Target, a DUF5063 domain-containing protein from Bacteroidales: MKLSPNSLTFIALTNEYCQAIEHAADVDRDYFVAQMLQLLPRIYIVASDVETGSGYSDCYIDSQLDEDTYLQAREVIARLMADDDVYLEVMVEDMKYSDMPIATSVSENLSDLYQEFYNFVASARDMPTDTQQELVEVCKENFCNYWSQTLCNVMRALNNIYYQSSLNNDY

Starting minibinder, 68 residues: RSSANLTPSERRKNEYYLKKLKRRVAYDATPEQRAQAERLFAKWEQDNLSDEDYAELFRLVEEIRRQQ

Here is the predicted structure of the unmutated complex.
């Protein structure tokens, strides 16, 4: 059995995202923001196209990213974003319990996605294609249930950061 | 809300959010806020978190976020 083109692309893009996060200290802020604005929409589109699982798969994505590595990535991104790291999210799930915008951060959102994709890619590496397809379907279930929201929230924040410079030039 | 009826996918969603909230508390809460959160986390893990408990937990986490 061969993996579908969408499943292969999903694995490739999530792996590319992990590499971008791991090398965030090697680039400047403008490059990093542009890189994320290219990767995140592609991941969304491919995740949308991948087959949704039943929600009843017992296939397991092990937690493999350690907490120190997560925090290191988060600190690098926070320093890169500086004053733009924290933003007020208007459309979050917990707004139903509060009528005020809730603070979140680009560094936390991107690191949460990094953990999600790192665990997925690491679990799929060197596995038979049938197992890889099941893991893709589990990751798609998680997309539907929680990380699609994280991705959309941070993409909007990054879009705002990216176009502040452009808006100032065009006044 | 009973965890006995949760699919594996729904369990993964709950675990994701619980871990996220625990990180916020671990890194930013005062000792008093941490004690409150830990009681609510214990209820969550015992499948004993009411809708009112959810609201209390999210208000507590929001209070913690505003301190940053």
């Amino acid at each position: 059995m061969k993996l579908s083109p969408n499943s292969l692309t999903f694995i490739a893009l999530t792996n590319e995202y992990c590499q971008a996060i791991e090398h965030a200290a090697d680039v400047d802020r403008d490059y990093f923001v542009a890189q994320m604005l290219q990767l995140l929409p592609r991941i969304y589109i491919v995740a949308s196209d991948v087959e949704t699982g039943s929600g009843y798969s017992d296939c397991y994505i092990d937690s493999q990213l350690d907490e120190d590595t997560y925090l290191q990535a988060r600190e690098v991104i926070a320093r890169l974003m500086a004053d733009d790291d924290v933003y007020l999210e208007v459309m979050v799930e917990d707004m139903k319990y509060s009528d005020m915008p809730i603070a979140t951060s680009v560094s936390e959102n991107l690191s949460d996605l990094y953990q999600e994709f790192y665990n997925f890619v690491a679990s799929a590496r060197d596995m038979p294609t049938d197992t890889q397809q099941e893991l893709v379907e589990v990751c798609k279930e998680n997309f539907c249930n929680y990380w699609s929201q994280t991705l959309c929230n941070v993409m909007r924040a990054l879009n705002n950061i990216y176009y502040q410079s452009s808006l100032n030039n065009d006044y | 809300r009973s965890s006995a009826n949760l699919t594996p996918s729904e369990r993964r969603k709950n675990e994701y959010y619980l871990k996220k909230l625990k990180r916020r508390v671990a890194y930013d809460a005062t000792p008093e806020q941490r004690a409150q959160a830990e009681r609510l986390f214990a209820k969550w893990e015992q499948d004993n978190l009411s809708d009112e408990d959810y609201a209390e937990l999210f208000r507590l986490v929001e209070e913690i976020r505003r301190q940053q």

The site is largely helical and mixes acidic target residues (E67, E108, D112, E141) with tyrosines (Y70, Y146) and the basic R74. The binder's first helix lies along this surface, while its third helix reaches the target's Y97 and I102. All structures and binding effects here are computed predictions, not measurements.

Mutations always refer to the binder. Each mutant is made from, and compared with, the working design, meaning the best so far. Its mutations carry forward only if it ranks higher.

Q: Do R12G and R66N together push the binder's affinity up or down?

A: Down, by prediction. In the first helix, binder R12 forms a salt bridge with target E141, hydrogen-bonds to N142 and rests against V138, whereas R66 in the third helix only grazes target M100. The mutant cannot be placed reliably. Glycine has no side chain to replace R12's, a plausible cause, though the mutations are not tested separately.

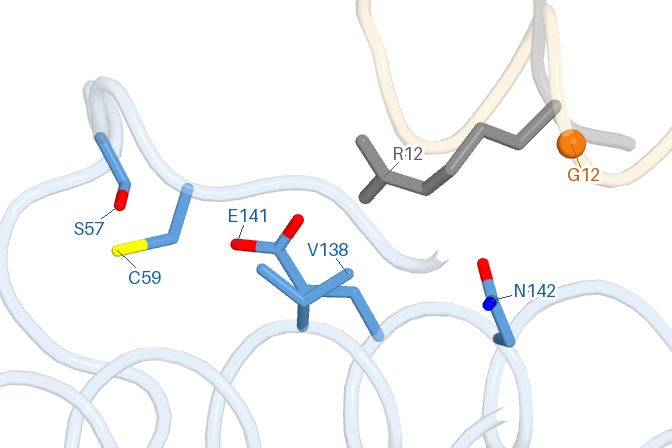
R12G near target E141 and N142, with the old side chain gray, the new one orange and target residues blue. Only one of the repeated predictions is pictured each time, with dashes for its possible hydrogen bonds; the text counts only contacts that most of the models share.

Q: Is the Y16V, K20R mutant likely to gain or lose affinity?

A: It is predicted to lose it. Binder Y16 lies against target Y146 and hydrogen-bonds to T150, while binder K20 pairs with target E108 and D112. No dependable complex emerges. Arginine keeps the charge, but valine lacks both ring and hydroxyl, making Y16V the likelier suspect.

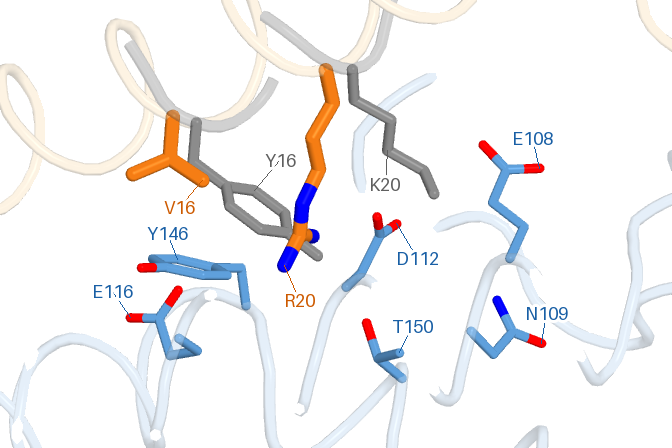
Y16V and K20R with target E108, D112, Y146 and T150.

Q: If you try P8F with R23F, what do you anticipate for binding?

A: A predicted decline. Binder P8 touches target Y56, and binder R23 bridges target E67 and D112 while also contacting Y70 and Q115. The mutant's position is uncertain, but phenylalanine would offer those acids no countercharge.

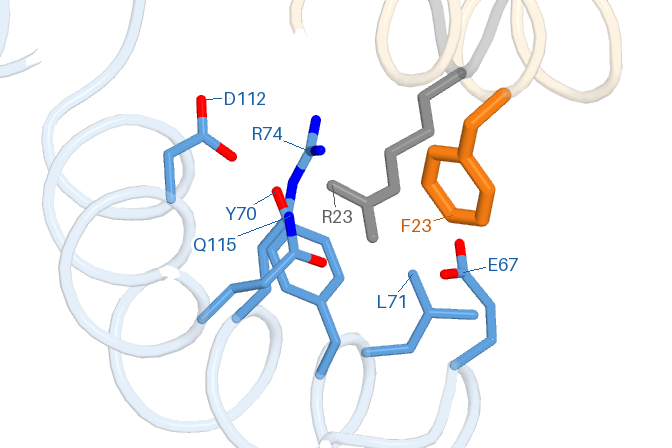
R23F overlaid on the earlier pose, with target E67, Y70, D112 and Q115.

Q: Do R12Q and Y16K leave binding intact?

A: No, they are predicted to impair it. Glutamine cannot reproduce the salt bridge to target E141, and lysine has no flat ring to lay against target Y146. Either loss could matter, and the new contacts cannot be determined.

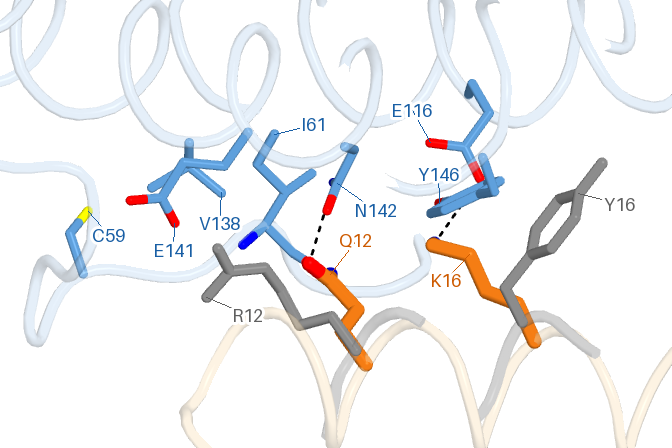
R12Q and Y16K with target E116, E141, N142 and Y146.

Q: Suppose P8I and D51S are introduced. What happens to binding?

A: It is expected to weaken. Binder D51, in the third helix, has no consistent partner in the starting design, and P8 meets only target Y56. Proline may help begin the first helix, but with no trustworthy model of this complex, the contacts leave the result unexplained.

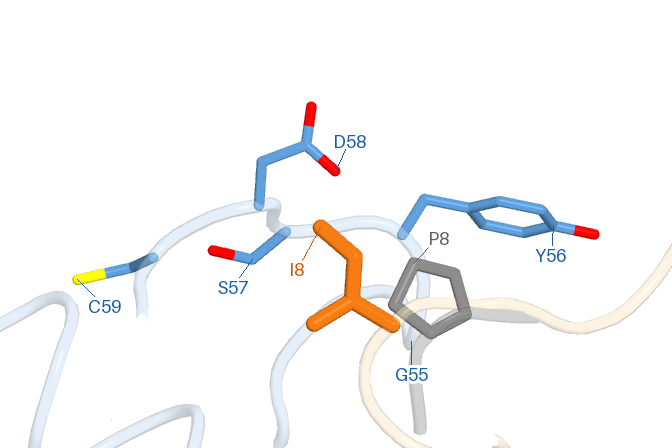
P8I overlaid on the earlier pose, with target G55, Y56 and S57.

Q: Does Y16R with F58Q hurt or help binding?

A: It hurts, according to the prediction. The binder gives up the rings that sit against target Y146 and Y97, and finds no convincing placement. Flexible polar side chains probably replace that packing poorly, although the blame cannot be divided.

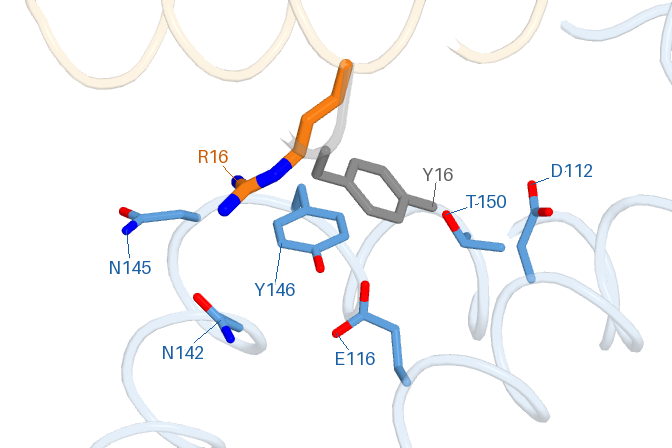
Y16R with target D112, E116, Y146 and T150.

Q: In your opinion, do P8V and Y27F move affinity up or down?

A: Down, as computed. Binder Y27 hydrogen-bonds to target E67 and leans on L71. Phenylalanine keeps the ring without the hydroxyl, while valine replaces the proline beside target Y56. The bound arrangement is unresolved, so either change could be responsible.

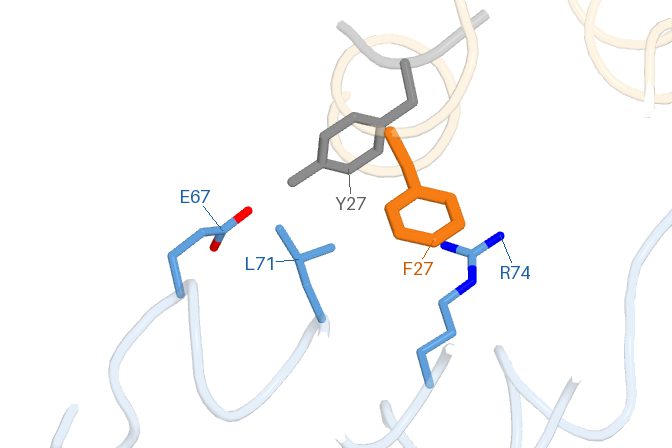
Y27F with target E67, L71 and R74.

Q: Is the Y27E mutant likely to gain or lose affinity?

A: It is predicted to gain, and becomes the working design. Binder position 27 trades its contacts with target E67 and L71 for a salt bridge to R74. Elsewhere, binder Y16 gains packing against target D112 and E116, and binder K20 against D112. A charged side chain seems to suit this charged neighborhood better than tyrosine, perhaps letting the helix settle more closely.

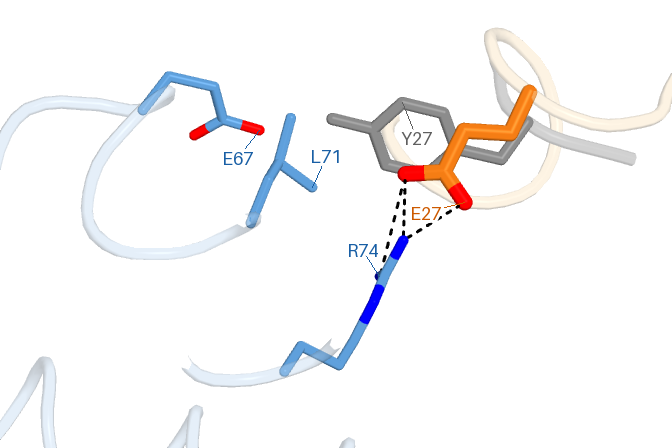
Y27E with target E67, L71 and R74.

Q: What outcome do you anticipate from K19Q with E27R?

A: Essentially no change in predicted binding, so the working design keeps K19 and E27. Binder Q19 hydrogen-bonds to target Q115 just as lysine does. Binder R27 puts a positive charge near target R74 in place of the salt bridge, and binder K20 loses its packing on target D112. The contacts do not explain why this costs so little, but the bridge to R74 appears dispensable.

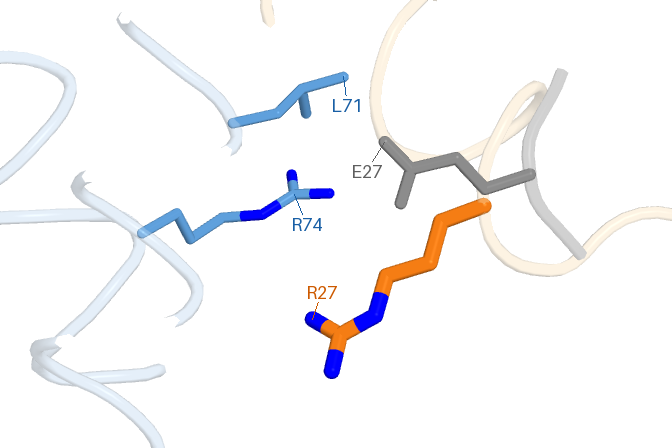
E27R with target L71 and R74.

Q: Does S9N leave binding intact?

A: No, modeled binding suffers. Binder S9, early in the first helix, hydrogen-bonds to target N145. Asparagine holds no lasting contact, and the binder adopts a different pose. The larger side chain may not fit where the helix approaches the target.

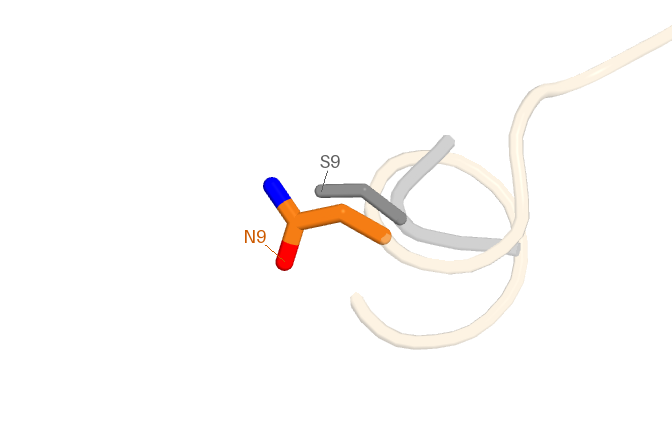
S9N with the old binder overlaid on the new pose and no target residue near enough to draw.

Q: Suppose the binder receives Y16R and D51N. What happens to binding?

A: It is predicted to weaken sharply. In the working design, Y16 nestles among target D112, E116 and Y146 and hydrogen-bonds to T150, while binder D51 hydrogen-bonds to target Y97. The mutant has no reliable bound structure. Arginine might seem suited to the nearby acids, but the ring's shape may matter more, and D51N may add to the loss.

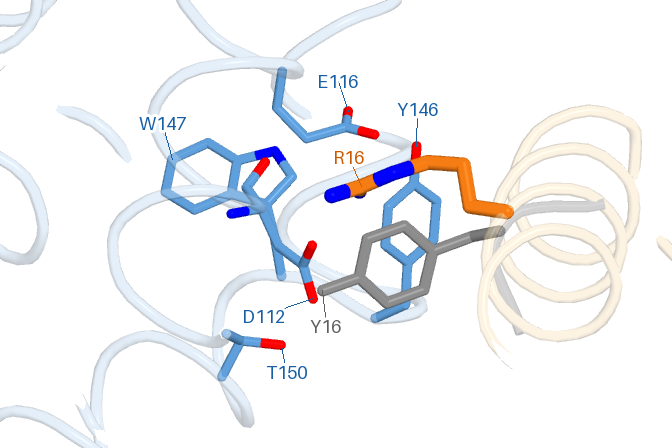
Y16R overlaid on the earlier pose, with target D112, E116, Y146 and T150.

Q: Do R23L and R65M hurt or help?

A: They hurt predicted binding badly. Leucine cannot supply binder R23's salt bridges to target E67 and D112, or its hydrogen bonds to Y70 and Q115. Binder R65 lies against target I102 and hydrogen-bonds to the backbone of A103, and methionine could imitate only the packing. With no credible pose to inspect, blaming these polar losses remains an inference.

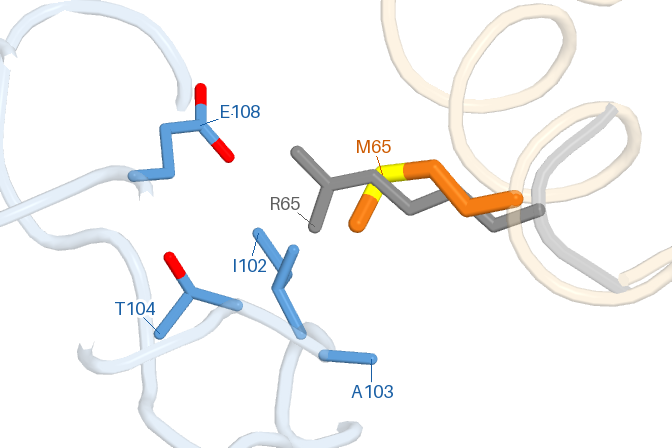
R65M overlaid on the earlier pose, with target I102 and A103.

Q: Do R12L and R23M push affinity up or down?

A: Far down, by prediction. Hydrophobic side chains replace the arginines that pair with target E141, E67 and D112, and no clear binding mode remains. Bulk without charge is apparently insufficient for at least one of these positions.

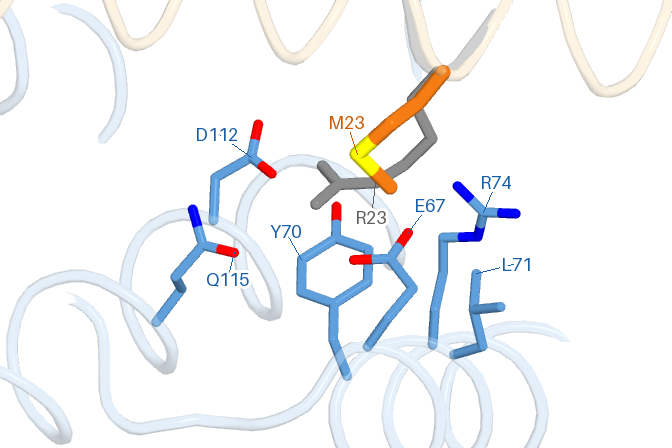
R23M overlaid on the earlier pose, with target E67, Y70, D112 and Q115.

Q: Is the S9A, I64A mutant likely to gain or lose affinity?

A: It is expected to gain, and both mutations join E27 in the working design. Binder A9 gives up the hydrogen bond to target N145, while its backbone bonds to that of target G55. Binder K13 and R24 gain salt bridges to target E93 and D94, respectively, and binder K19 hydrogen-bonds to target S63. Position 64 makes no regular contact before or after. A small, helix-favoring alanine at 9 may seat the helix better, but I64A could contribute indirectly.

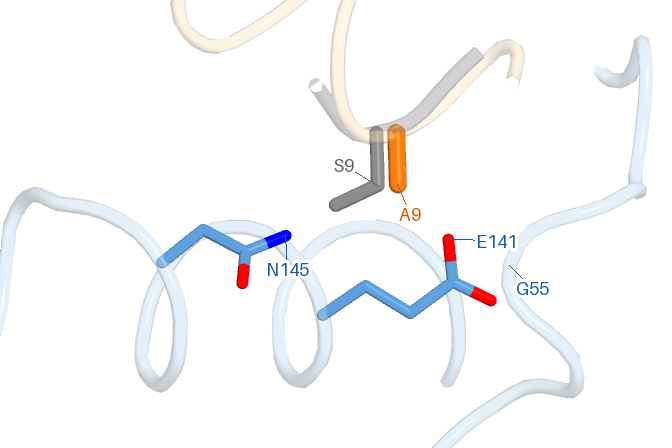
S9A with target G55, E141 and N145.

Q: Do R12Q and Y16E leave binding intact?

A: No, they are predicted to impair it severely. In the working design, binder R12 still pairs with target E141 and contacts V138 and N142, while binder Y16 sits against target D112, E116 and Y146 and hydrogen-bonds to T150. Glutamine removes the charge at position 12, and glutamate at 16 swaps the ring for a negative charge that the two neighboring target acids would probably repel. Either change could account for the drop, and the mutant's placement is too uncertain to reveal its new contacts.

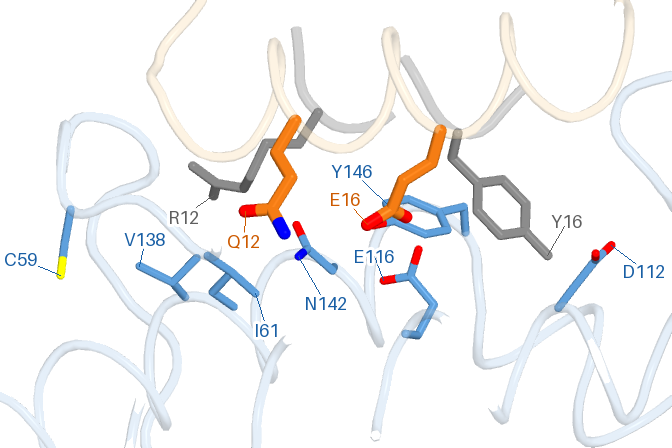
R12Q and Y16E overlaid on the earlier pose, with target D112, E116, V138, N142 and Y146.

Q: If you try K19Q and E27R on this working design, what do you anticipate?

A: A predicted improvement, and both are kept. Binder position 19 switches its hydrogen bond from target S63 to Q115. Binder R27 again sits near the like-charged target R74, but now also forms a salt bridge with E108. That may outweigh the contacts that binder R12, R24 and F58 lose with target V138, D94 and E93, respectively, though neither mutation is isolated. The same pair is neutral before S9A and I64A, so its value depends on the surrounding sequence.

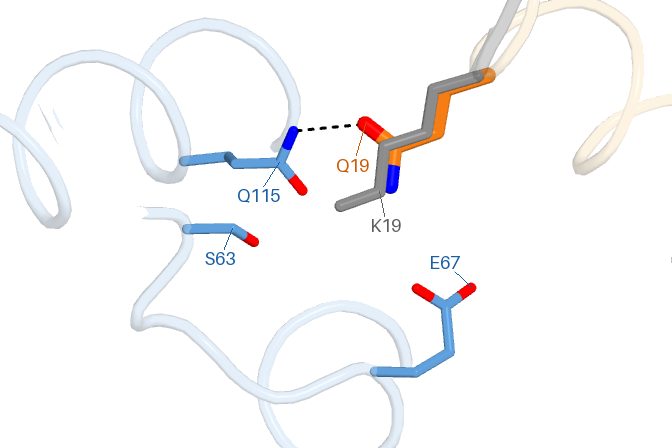
K19Q with target S63, E67 and Q115.

The best design overall carries S9A, K19Q, Y27R and I64A, and is predicted to bind far better than the start.

Its sequence: RSSANLTPAERRKNEYYLQKLKRRVARDATPEQRAQAERLFAKWEQDNLSDEDYAELFRLVEEARRQQ

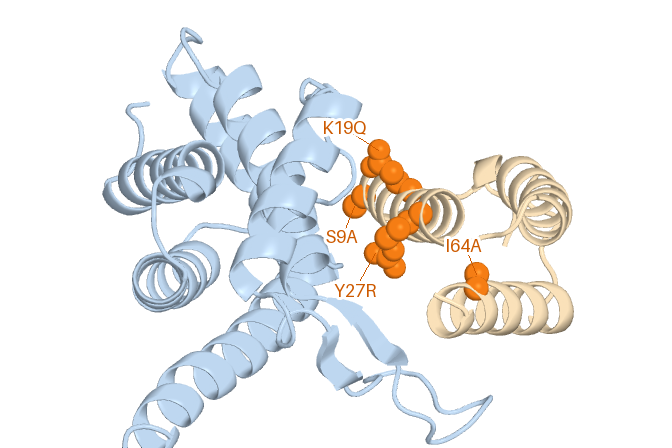
The final complex, with the target pale blue, the binder pale orange and side chains that differ from the start as orange spheres.

For this target, the predictions favor a positively charged first helix with aromatic residues at its center. Binder R12 pairs with target E141, binder K20 with E108 and D112, binder R23 with E67 and D112, and binder R24 with E108. Binder K13, Y16 and Y17 gather around target Y146, with Y16 also hydrogen-bonding to target T150. The third helix adds a salt bridge from D51 to target K96, and its Y54, A55, F58 and R65 cover target Y97, I102 and A103.

Around that core, the models prefer a small residue at binder position 9, a hydrogen-bonding one such as glutamine at 19, and a charged one at 27 that can reach target R74 or E108. They disfavor asparagine at 9. Every mutant that replaces binder P8, R12, Y16 or R23 also ranks lower, so these are best retained, with the caution that each is changed only alongside another mutation.